# Designing an antibody Fv against acyl-coenzyme A thioesterase 13

The target was acyl-coenzyme A thioesterase 13, an enzyme that hydrolyses fatty acyl-CoA thioesters. The site comprised its N-terminal strand, the largely hydrophobic face of a neighbouring helix, and nearby loops.

Target sequence: MVRKVTLVSAAPGKVICEMKVEEQHTNKTGTLHGGMTATLVDVISSLALLCTERGTSGVSVDMNITYISPVKMGEDILITAHVLKEGRSISFASVDLTNKATGKLIAQGRHTKHMGNRPSEGNVKKSNNERPE

Starting Fv: VH: DVQLQESGPSLVKPSQTLSLTCSVTGDISRIPDLSWIRKFPGNRLEYMGYVMPGDFTNYNPSLKSRISITRDTSKNQYYLDLNSVTTEDTATYYCANFLMQYWGQGTLVTVSA VL: DIVLTQSPATLSVTPGNSVSLSCRASQSIESSLHWYQQKSHESPRLLIKFSSQRLSGIPSRFSGSGSGTDFTLSINSVETEDFGMYFCQQSFIGPPTFGGGTKLEIK

Predicted structure:
């Protein structure tokens, strides 16, 4: 309910979302809580990975977040996620949080994910080596 | 692979709340989020909204105060509540993942007195 | 909201012939346009994502093209299993929206 996020766009390997900072997102001083920033980095980078040809989000290996500037309750933020590289088993994504009105960088995240086995493309290679598709 | 299946009543009276469940089985790692879509008589599709990890939600503005989408990750279930229904809410309701690659079978809900 | 206009509403074709289905957006949606097939009594099936990226398991006779406002789904040498409804859907801005559909039927 109070965690509304608007999908602004989804393109190959890129997702932009928007969120208004509300009281439940903030610390005592009325600015976006660092834990909420970490959650946004995790979730929105995973959406960007879903927007790739592989189309899976994998599991986290490492997440690094640099907190740069505060953003206050009532302000809108843009969360822009990019897939930097989709390797065979490891993928790399970045996420920038910016103030929508000013363009100021709020936080910058990097997310390294293990993709696991490739998604089943009709289960041709794992459970039935001779099954087409 | 992953399976999605809708369940709930097939008949709801006007002014009541339509409540549906989507159950996810199989490789649930592919379904971190869930969307609800409905198809009206006459083949018009309408995106209703989604919920994703962290309980972030996005709802179609046309449904704003009437819709609630929630989840119970311990049961791998997702829920749609649509309040104050009218006969215009008669449709086949689907759950699907974010990019709508995986769809449930759909469930017809008729709103009739 | 982004309006997607699909044409024609109905397309009659003899199996073996090729067809093109059109989807036009009310404003540019770059390449964020997706194509679905829905046969009677089935759920929609995603064929093409992001204008031209065919999903694994979709026959190569299906292809998508276009960017900006004009998009095309092409079916080369239509097979009897291809008859049904085809919908486009955008993910570029605002709530995802769908086109009104094109019914592909046997001539």
């Amino acid at each position: 309910m109070v965690r509304k996020v608007t999908l602004v766009s989804a393109a190959p390997g890129k997702v932009i979302c928007e969120m208004k900072v509300e009281e439940q997102h903030t610390n005592k001083t009325g600015t976006l809580h660092g834990g909420m920033t970490a959650t946004l980095v995790d979730v929105i980078s995973s959406l960007a990975l879903l927007c790739t040809e592989r189309g899976t989000s994998g599991v986290s290996v490492d997440m690094n977040i640099t907190y740069i500037s505060p953003v206050k309750m009532g302000e809108d933020i843009l969360i822009t996620a990019h897939v930097l590289k989709e390797g065979r088993s490891i993928s790399f994504a970045s996420v920038d949080l910016t103030n929508k009105a000013t363009g100021k960088l709020i936080a910058q995240g990097r997310h390294t994910k293990h993709m696991g086995n490739r998604p089943s493309e009709g289960n041709v290679k794992k459970s039935n080596n001779e099954r087409p598709e | 692979d992953v399976q999605l299946q809708e369940s709930g009543p097939s008949l709801v009276k006007p002014s009541q709340t339509l409540s549906l469940t989507c159950s996810v089985t199989g490789d649930i790692s592919r379904i971190p989020d869930l969307s609800w879509i409905r198809k009206f008589p006459g083949n018009r599709l309408e995106y209703m909204g989604y919920v994703m990890p962290g309980d972030f939600t996005n709802y179609n503005p046309s449904l704003k105060s009437r819709i609630s989408i929630t989840r119970d990750t311990s049961k791998n279930q997702y829920y749609l509540d649509l309040n104050s229904v009218t006969t215009e809410d008669t449709a086949t309701y689907y759950c699907a993942n974010f990019l709508m690659q995986y769809w449930g079978q759909g469930t017809l809900v008729t709103v009739s007195a | 909201d982004i309006v997607l206009t699909q044409s024609p509403a109905t397309l009659s074709v003899t199996p073996g012939n090729s067809v093109s289905l059109s989807c036009r957006a009310s404003q540019s949606i770059e390449s964020s346009l997706h194509w679905y097939q829905q046969k009677s009594h089935e759920s929609p099936r995603l064929l093409i994502k992001f204008s031209s990226q065919r999903l694994s398991g979709i026959p190569s006779r299906f292809s998508g093209s276009g960017s900006g406002t004009d998009f095309t789904l092409s079916i080369n040498s239509v097979e009897t299993e291809d008859f049904g409804m085809y919908f486009c859907q955008q993910s570029f801005i605002g709530p995802p929206t769908f086109g009104g559909g094109t019914k592909l039927e046997i001539k």

Nothing was tested at the bench, so all structures and binding effects here are computed predictions. HC and LC mark the binder's heavy and light chains, each numbered sequentially.

## The periphery and the N-terminal strand

When it came to HC R30D with LC S56K, predicted binding stayed where it was. In CDR-H1, HC residue 30 traded a glancing contact with target Pro119 for one with Thr56, while LC residue 56 had no lasting partner either way. The starting Fv remained the current lead.

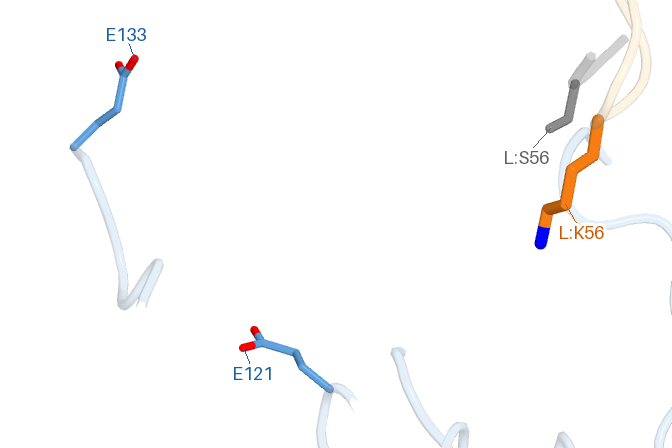
LC S56K near target Glu121 and Glu133, with the old side chain gray, the new one orange and target residues blue. The close-ups each come from a single predicted structure, whose polar contacts are dashed; a bond that most other predictions lack is treated as absent in the text.

Set against the current lead, the HC N58I design was predicted to bind better. In CDR-H2, asparagine had rested against target Val5, whereas isoleucine reached Leu7 as well, which probably helped. The pose shifted, separating HC Leu99 from target Cys51 and LC Phe50 from target Ala10. The mutation was kept.

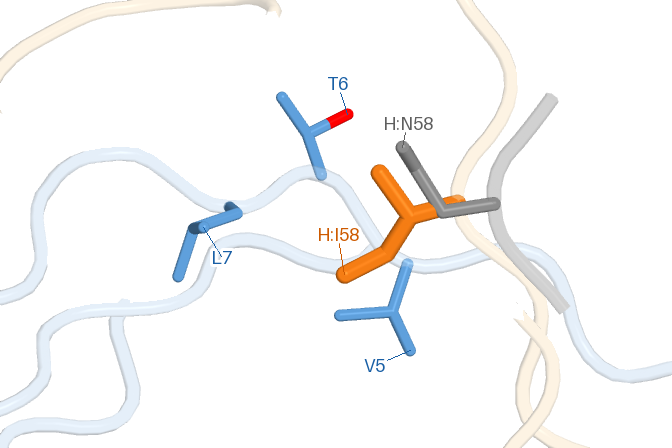
HC N58I beside target Val5, Thr6 and Leu7.

The LC Q53W and LC P96F mutations boosted predicted affinity, and both were carried forward. In CDR-L2, glutamine had leaned on target Glu53, while the broader tryptophan also covered Pro12 and Thr52. In CDR-L3, phenylalanine reached target Leu7 where proline had made no stable contact, and LC Gly94 gained a backbone hydrogen bond to that leucine. Either ring could have helped by burying more surface.

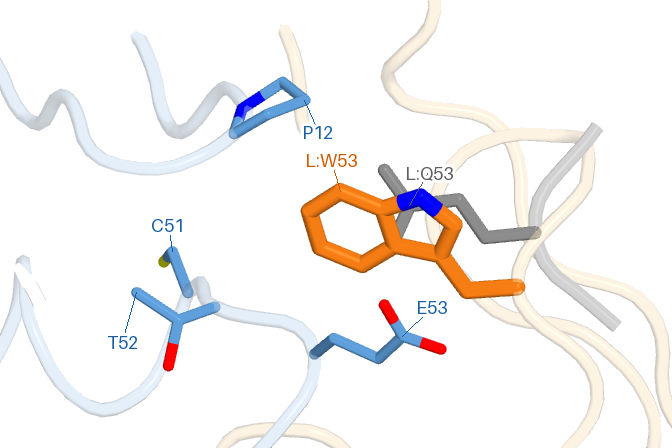
LC Q53W with target Pro12, Cys51, Thr52 and Glu53.

For the design with HC D55W, HC Y102T and LC K49N, modelled binding strength shrank sharply, and it was dropped. HC Asp55 had paired backbones with target Arg3, which tryptophan only grazed. LC Lys49, a framework residue, had hydrogen-bonded to the backbone of target Thr52 and Glu53, but the shorter asparagine bonded to Asn123 instead. HC residue 102 stayed out of contact. The pose moved and shed further bonds to the target's N-terminal stretch, though no single mutation could be blamed.

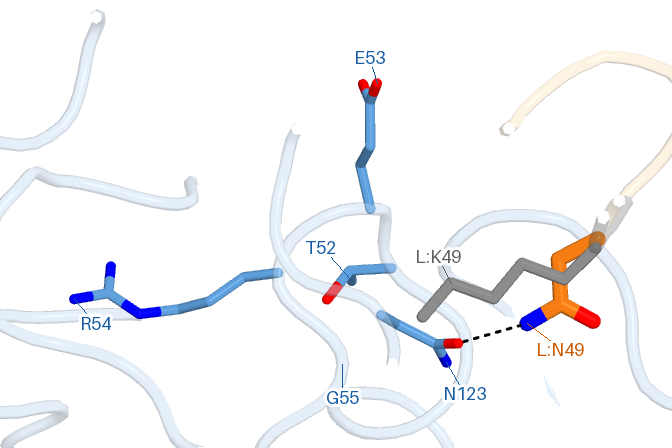
LC K49N with target Thr52, Glu53 and Asn123.

## CDR-H2 and the helix

With HC M52F, the predicted hold was neither tighter nor looser. Methionine had contacted target Val43, and phenylalanine added Ile44 and Leu47. The ring matched this greasy surface, but wider contact brought no evident gain, so methionine stayed.

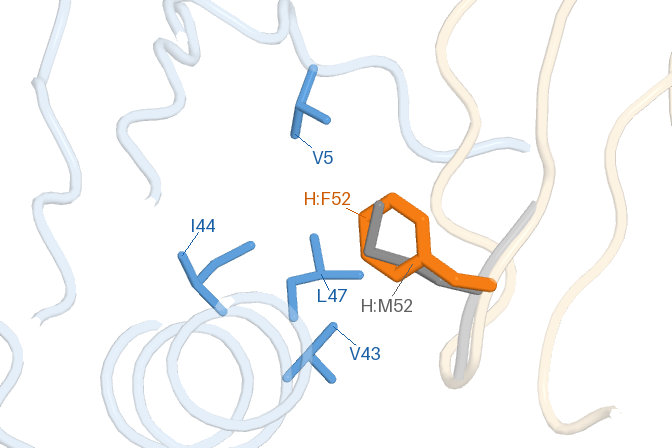
HC M52F among target Val5, Val43, Ile44 and Leu47.

Introducing HC P53R left predicted affinity about unchanged, and it was not kept. Proline had only brushed target Val43. Arginine packed there, formed a salt bridge with Asp42 and hydrogen-bonded to Ser46. Repulsion from nearby target Lys113, or the cost of desolvating a charge, may have offset those gains.

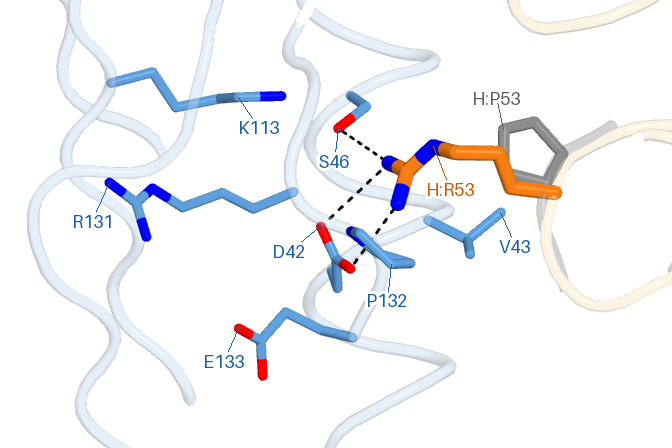
HC P53R with target Asp42, Val43, Ser46 and Lys113.

As for HC P53D, computed binding again held level. Aspartate skimmed target Val43 much as proline had, while LC Phe50 and LC Ser91 gained packing against target Ala10. As with arginine, the LC Gly94 bond disappeared. Neither charge appeared to offer an advantage, and proline remained.

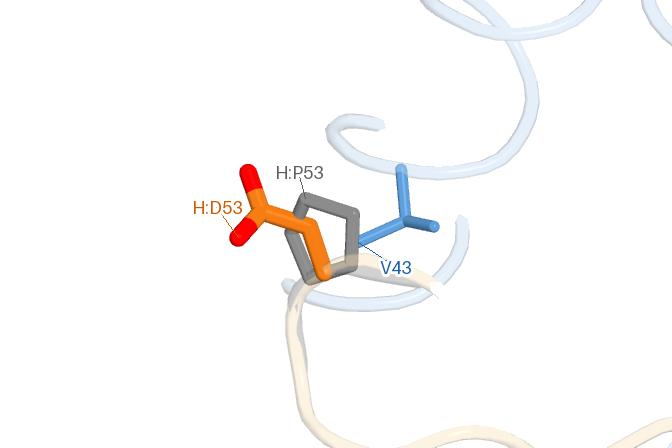
HC P53D beside target Val43.

## Around the target's loops

Compared with the current lead, the design carrying HC D27F, LC S32L and LC S91M was far inferior in predicted binding. HC residue 27, previously unengaged, met target Arg118. Both LC serines had hydrogen-bonded to the backbone of target Ala10. In the shifted pose, leucine lay against Ala10 and Ala11, methionine hardly reached Ala10, and the LC Gly94 bond was lost. Replacing small hydroxyl side chains with bulky ones plausibly left the target's backbone unsatisfied, although the mutations were not separated. None was kept.

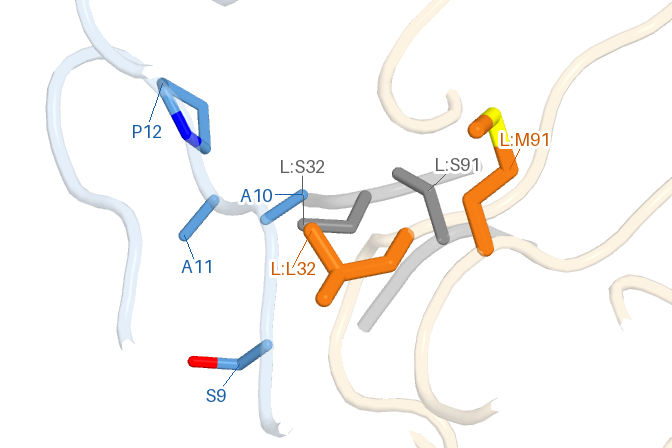
LC S32L and LC S91M with target Ser9, Ala10, Ala11 and Pro12.

The HC Q101D mutation spared predicted affinity. Neither side chain at this CDR-H3 position engaged the target consistently. Nearby HC Leu99 picked up target Leu50 and Gly55 without apparent benefit, and the current lead stood.

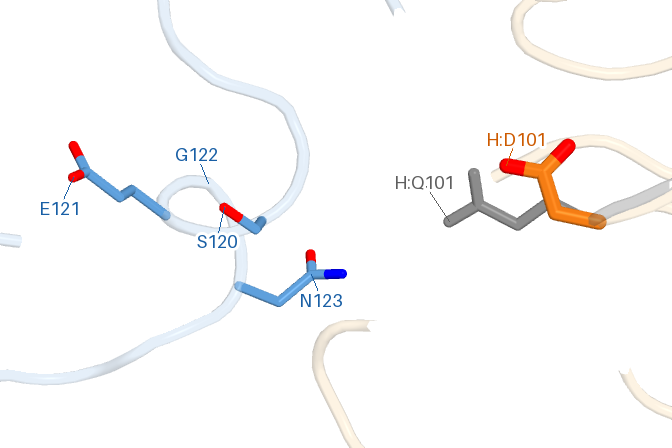
HC Q101D near target Ser120, Glu121, Gly122 and Asn123.

For HC D55P with LC S31R and LC L55F, modelled binding strength persisted. Proline replaced the backbone bond to target Arg3 with packing, arginine sat more fully against target Pro12 than serine had, and LC residue 55 remained unengaged. Extra packing by HC Met52 and HC Ile58 may have balanced bonds lost from HC Gly54 and LC Gly94. The set was left behind.

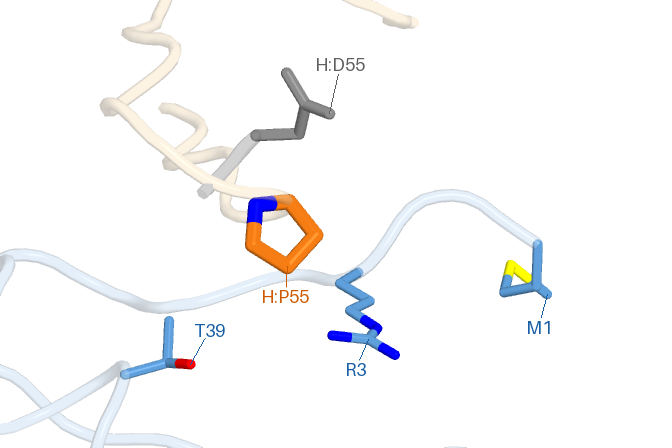
HC D55P with target Met1, Arg3 and Thr39.

With LC K49Y and LC F50I, the predicted hold was far looser, and both were discarded. Lysine had bonded to the backbone of target Thr52 and Glu53, while phenylalanine had covered Ala11, Pro12 and Cys51. The mutant could not be placed reliably on the target, so its contacts were unknown. Disruption of either set of interactions was a plausible cause.

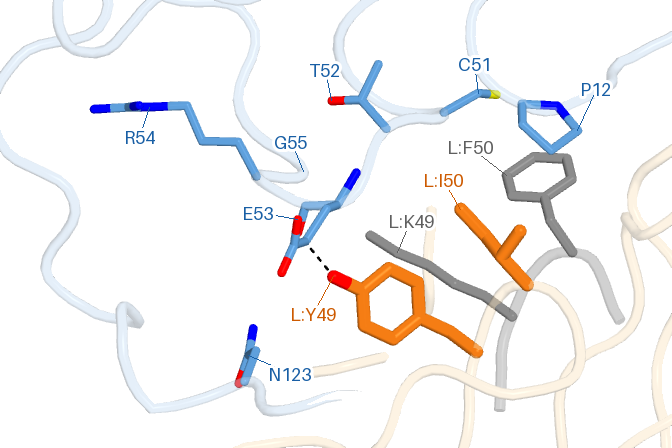
LC K49Y and LC F50I with target Pro12, Cys51, Thr52 and Glu53.

## Between strand and helix

Introducing HC I58M left computed affinity essentially unchanged. Methionine spanned target Val5 and Leu7 as isoleucine had, suggesting that the exact hydrophobic shape mattered little. HC Tyr50 lost contact with target Leu47, and the current lead stayed as it was.

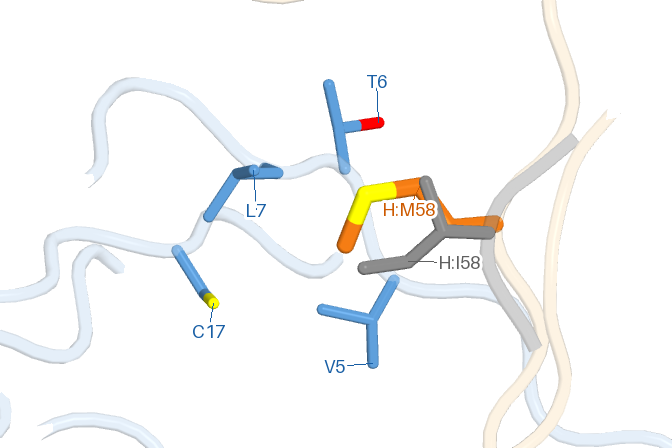
HC I58M with target Val5, Thr6, Leu7 and Cys17.

When HC D33Y, HC T57V and HC I58S came together, predicted binding got better, making this the current lead. In CDR-H1, aspartate had scarcely met target Leu50. Tyrosine lay across Val43, Leu47 and Leu50 and hydrogen-bonded to the backbone of Val43 and Leu47, plausibly suiting this hydrophobic helix better than a charge.

HC Val57 preserved threonine's backbone pairing with target Arg3 and Val5 and its contact with Val2, and added packing against Lys4. HC Ser58 exchanged isoleucine's packing for hydrogen bonds to the backbone of target Val5 and Leu7. Engaging both residues, by either chemistry, may have been what counted there, but the credit belonged to the three mutations jointly.

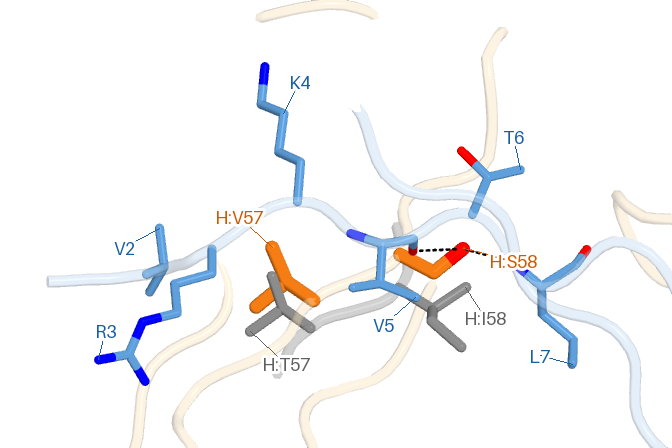
HC T57V and HC I58S along target Val2 through Leu7.

Set against this new lead, HC P53R was indistinguishable in predicted binding and was not adopted. Proline by now sat against target Val43, and arginine kept that contact while adding the Asp42 salt bridge. HC Tyr50 gained bonds to the strand, but HC Tyr33 lost target Val43 and Leu50 as it gained Leu7, so the changes may have cancelled.

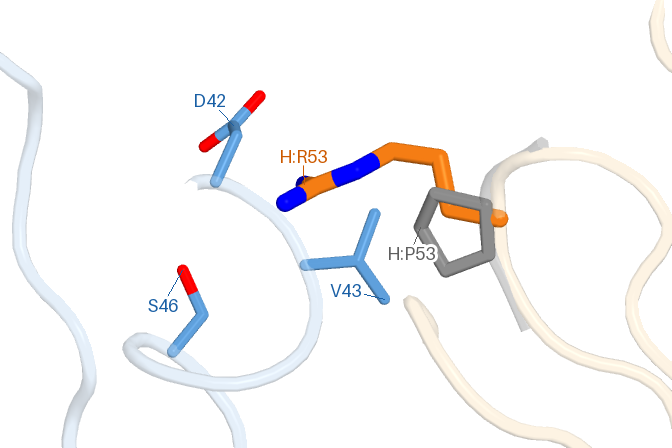
HC P53R with target Asp42, Val43 and Ser46.

The HC Y50F mutation raised predicted affinity and was kept. In CDR-H2, tyrosine had contacted target Leu7, whereas phenylalanine bridged Leu7 and Leu47. Removing the hydroxyl probably let the ring settle between these leucines without burying a polar group. LC Phe92 also gained a backbone hydrogen bond to target Ser9.

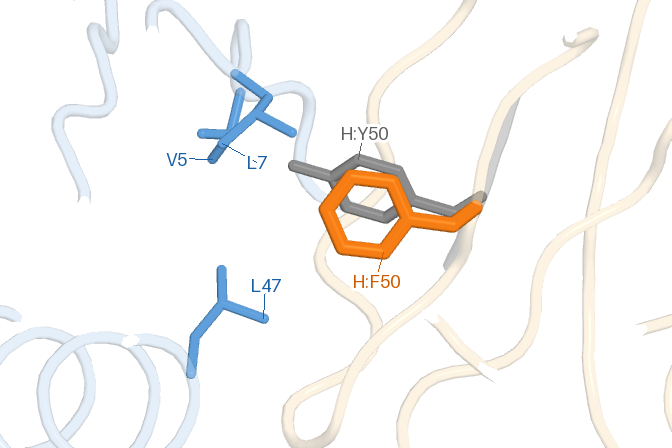
HC Y50F with target Val5, Leu7 and Leu47.

For LC S31Y with LC F96L, expected binding strength held steady, and neither was taken forward. Tyrosine, like serine, only grazed target Pro12. Leucine maintained phenylalanine's contact with target Leu7, suggesting that an aromatic ring was not required there.

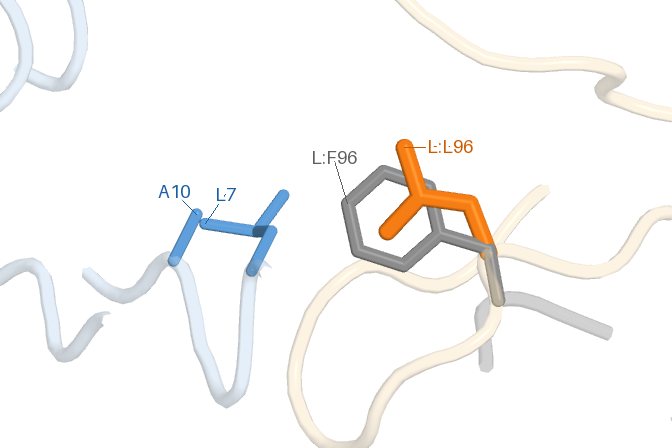
LC F96L beside target Leu7 and Ala10.

## The interface as a whole

The best design carried HC D33Y, Y50F, T57V and N58S with LC Q53W and P96F. It was predicted to bind far better than the starting Fv, with a confidently modelled interface.

Final Fv: VH: DVQLQESGPSLVKPSQTLSLTCSVTGDISRIPYLSWIRKFPGNRLEYMGFVMPGDFVSYNPSLKSRISITRDTSKNQYYLDLNSVTTEDTATYYCANFLMQYWGQGTLVTVSA VL: DIVLTQSPATLSVTPGNSVSLSCRASQSIESSLHWYQQKSHESPRLLIKFSSWRLSGIPSRFSGSGSGTDFTLSINSVETEDFGMYFCQQSFIGPFTFGGGTKLEIK

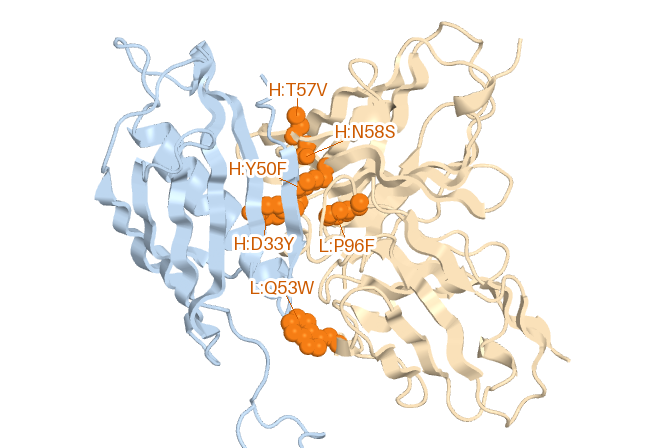
The final complex, with the target pale blue, the binder pale orange and side chains that differ from the start as orange spheres.

The predictions favored hydrophobic cover over target Val5, Leu7, Val43 and Leu47, supplied by HC Phe50, Phe56 and Phe98, with phenylalanine or leucine at LC 96. HC Tyr33 on the helix and LC Trp53 over target Pro12 belonged to favored combinations. Along the target's N-terminal stretch, the preferred arrangement paired backbones through HC 57 and reached both Val5 and Leu7 from HC 58, by packing or hydrogen bonding.

They also favored keeping polar partners for exposed target backbone: small serines at LC 32 and 91 for Ala10, and LC Lys49, beside aromatic LC Phe50, for Thr52 and Glu53. Every large predicted loss included a replacement in that group, always in a design with several mutations, so those are the substitutions to avoid. Added charge at HC 53, extra bulk at HC 52 and changes at the periphery brought no predicted gain.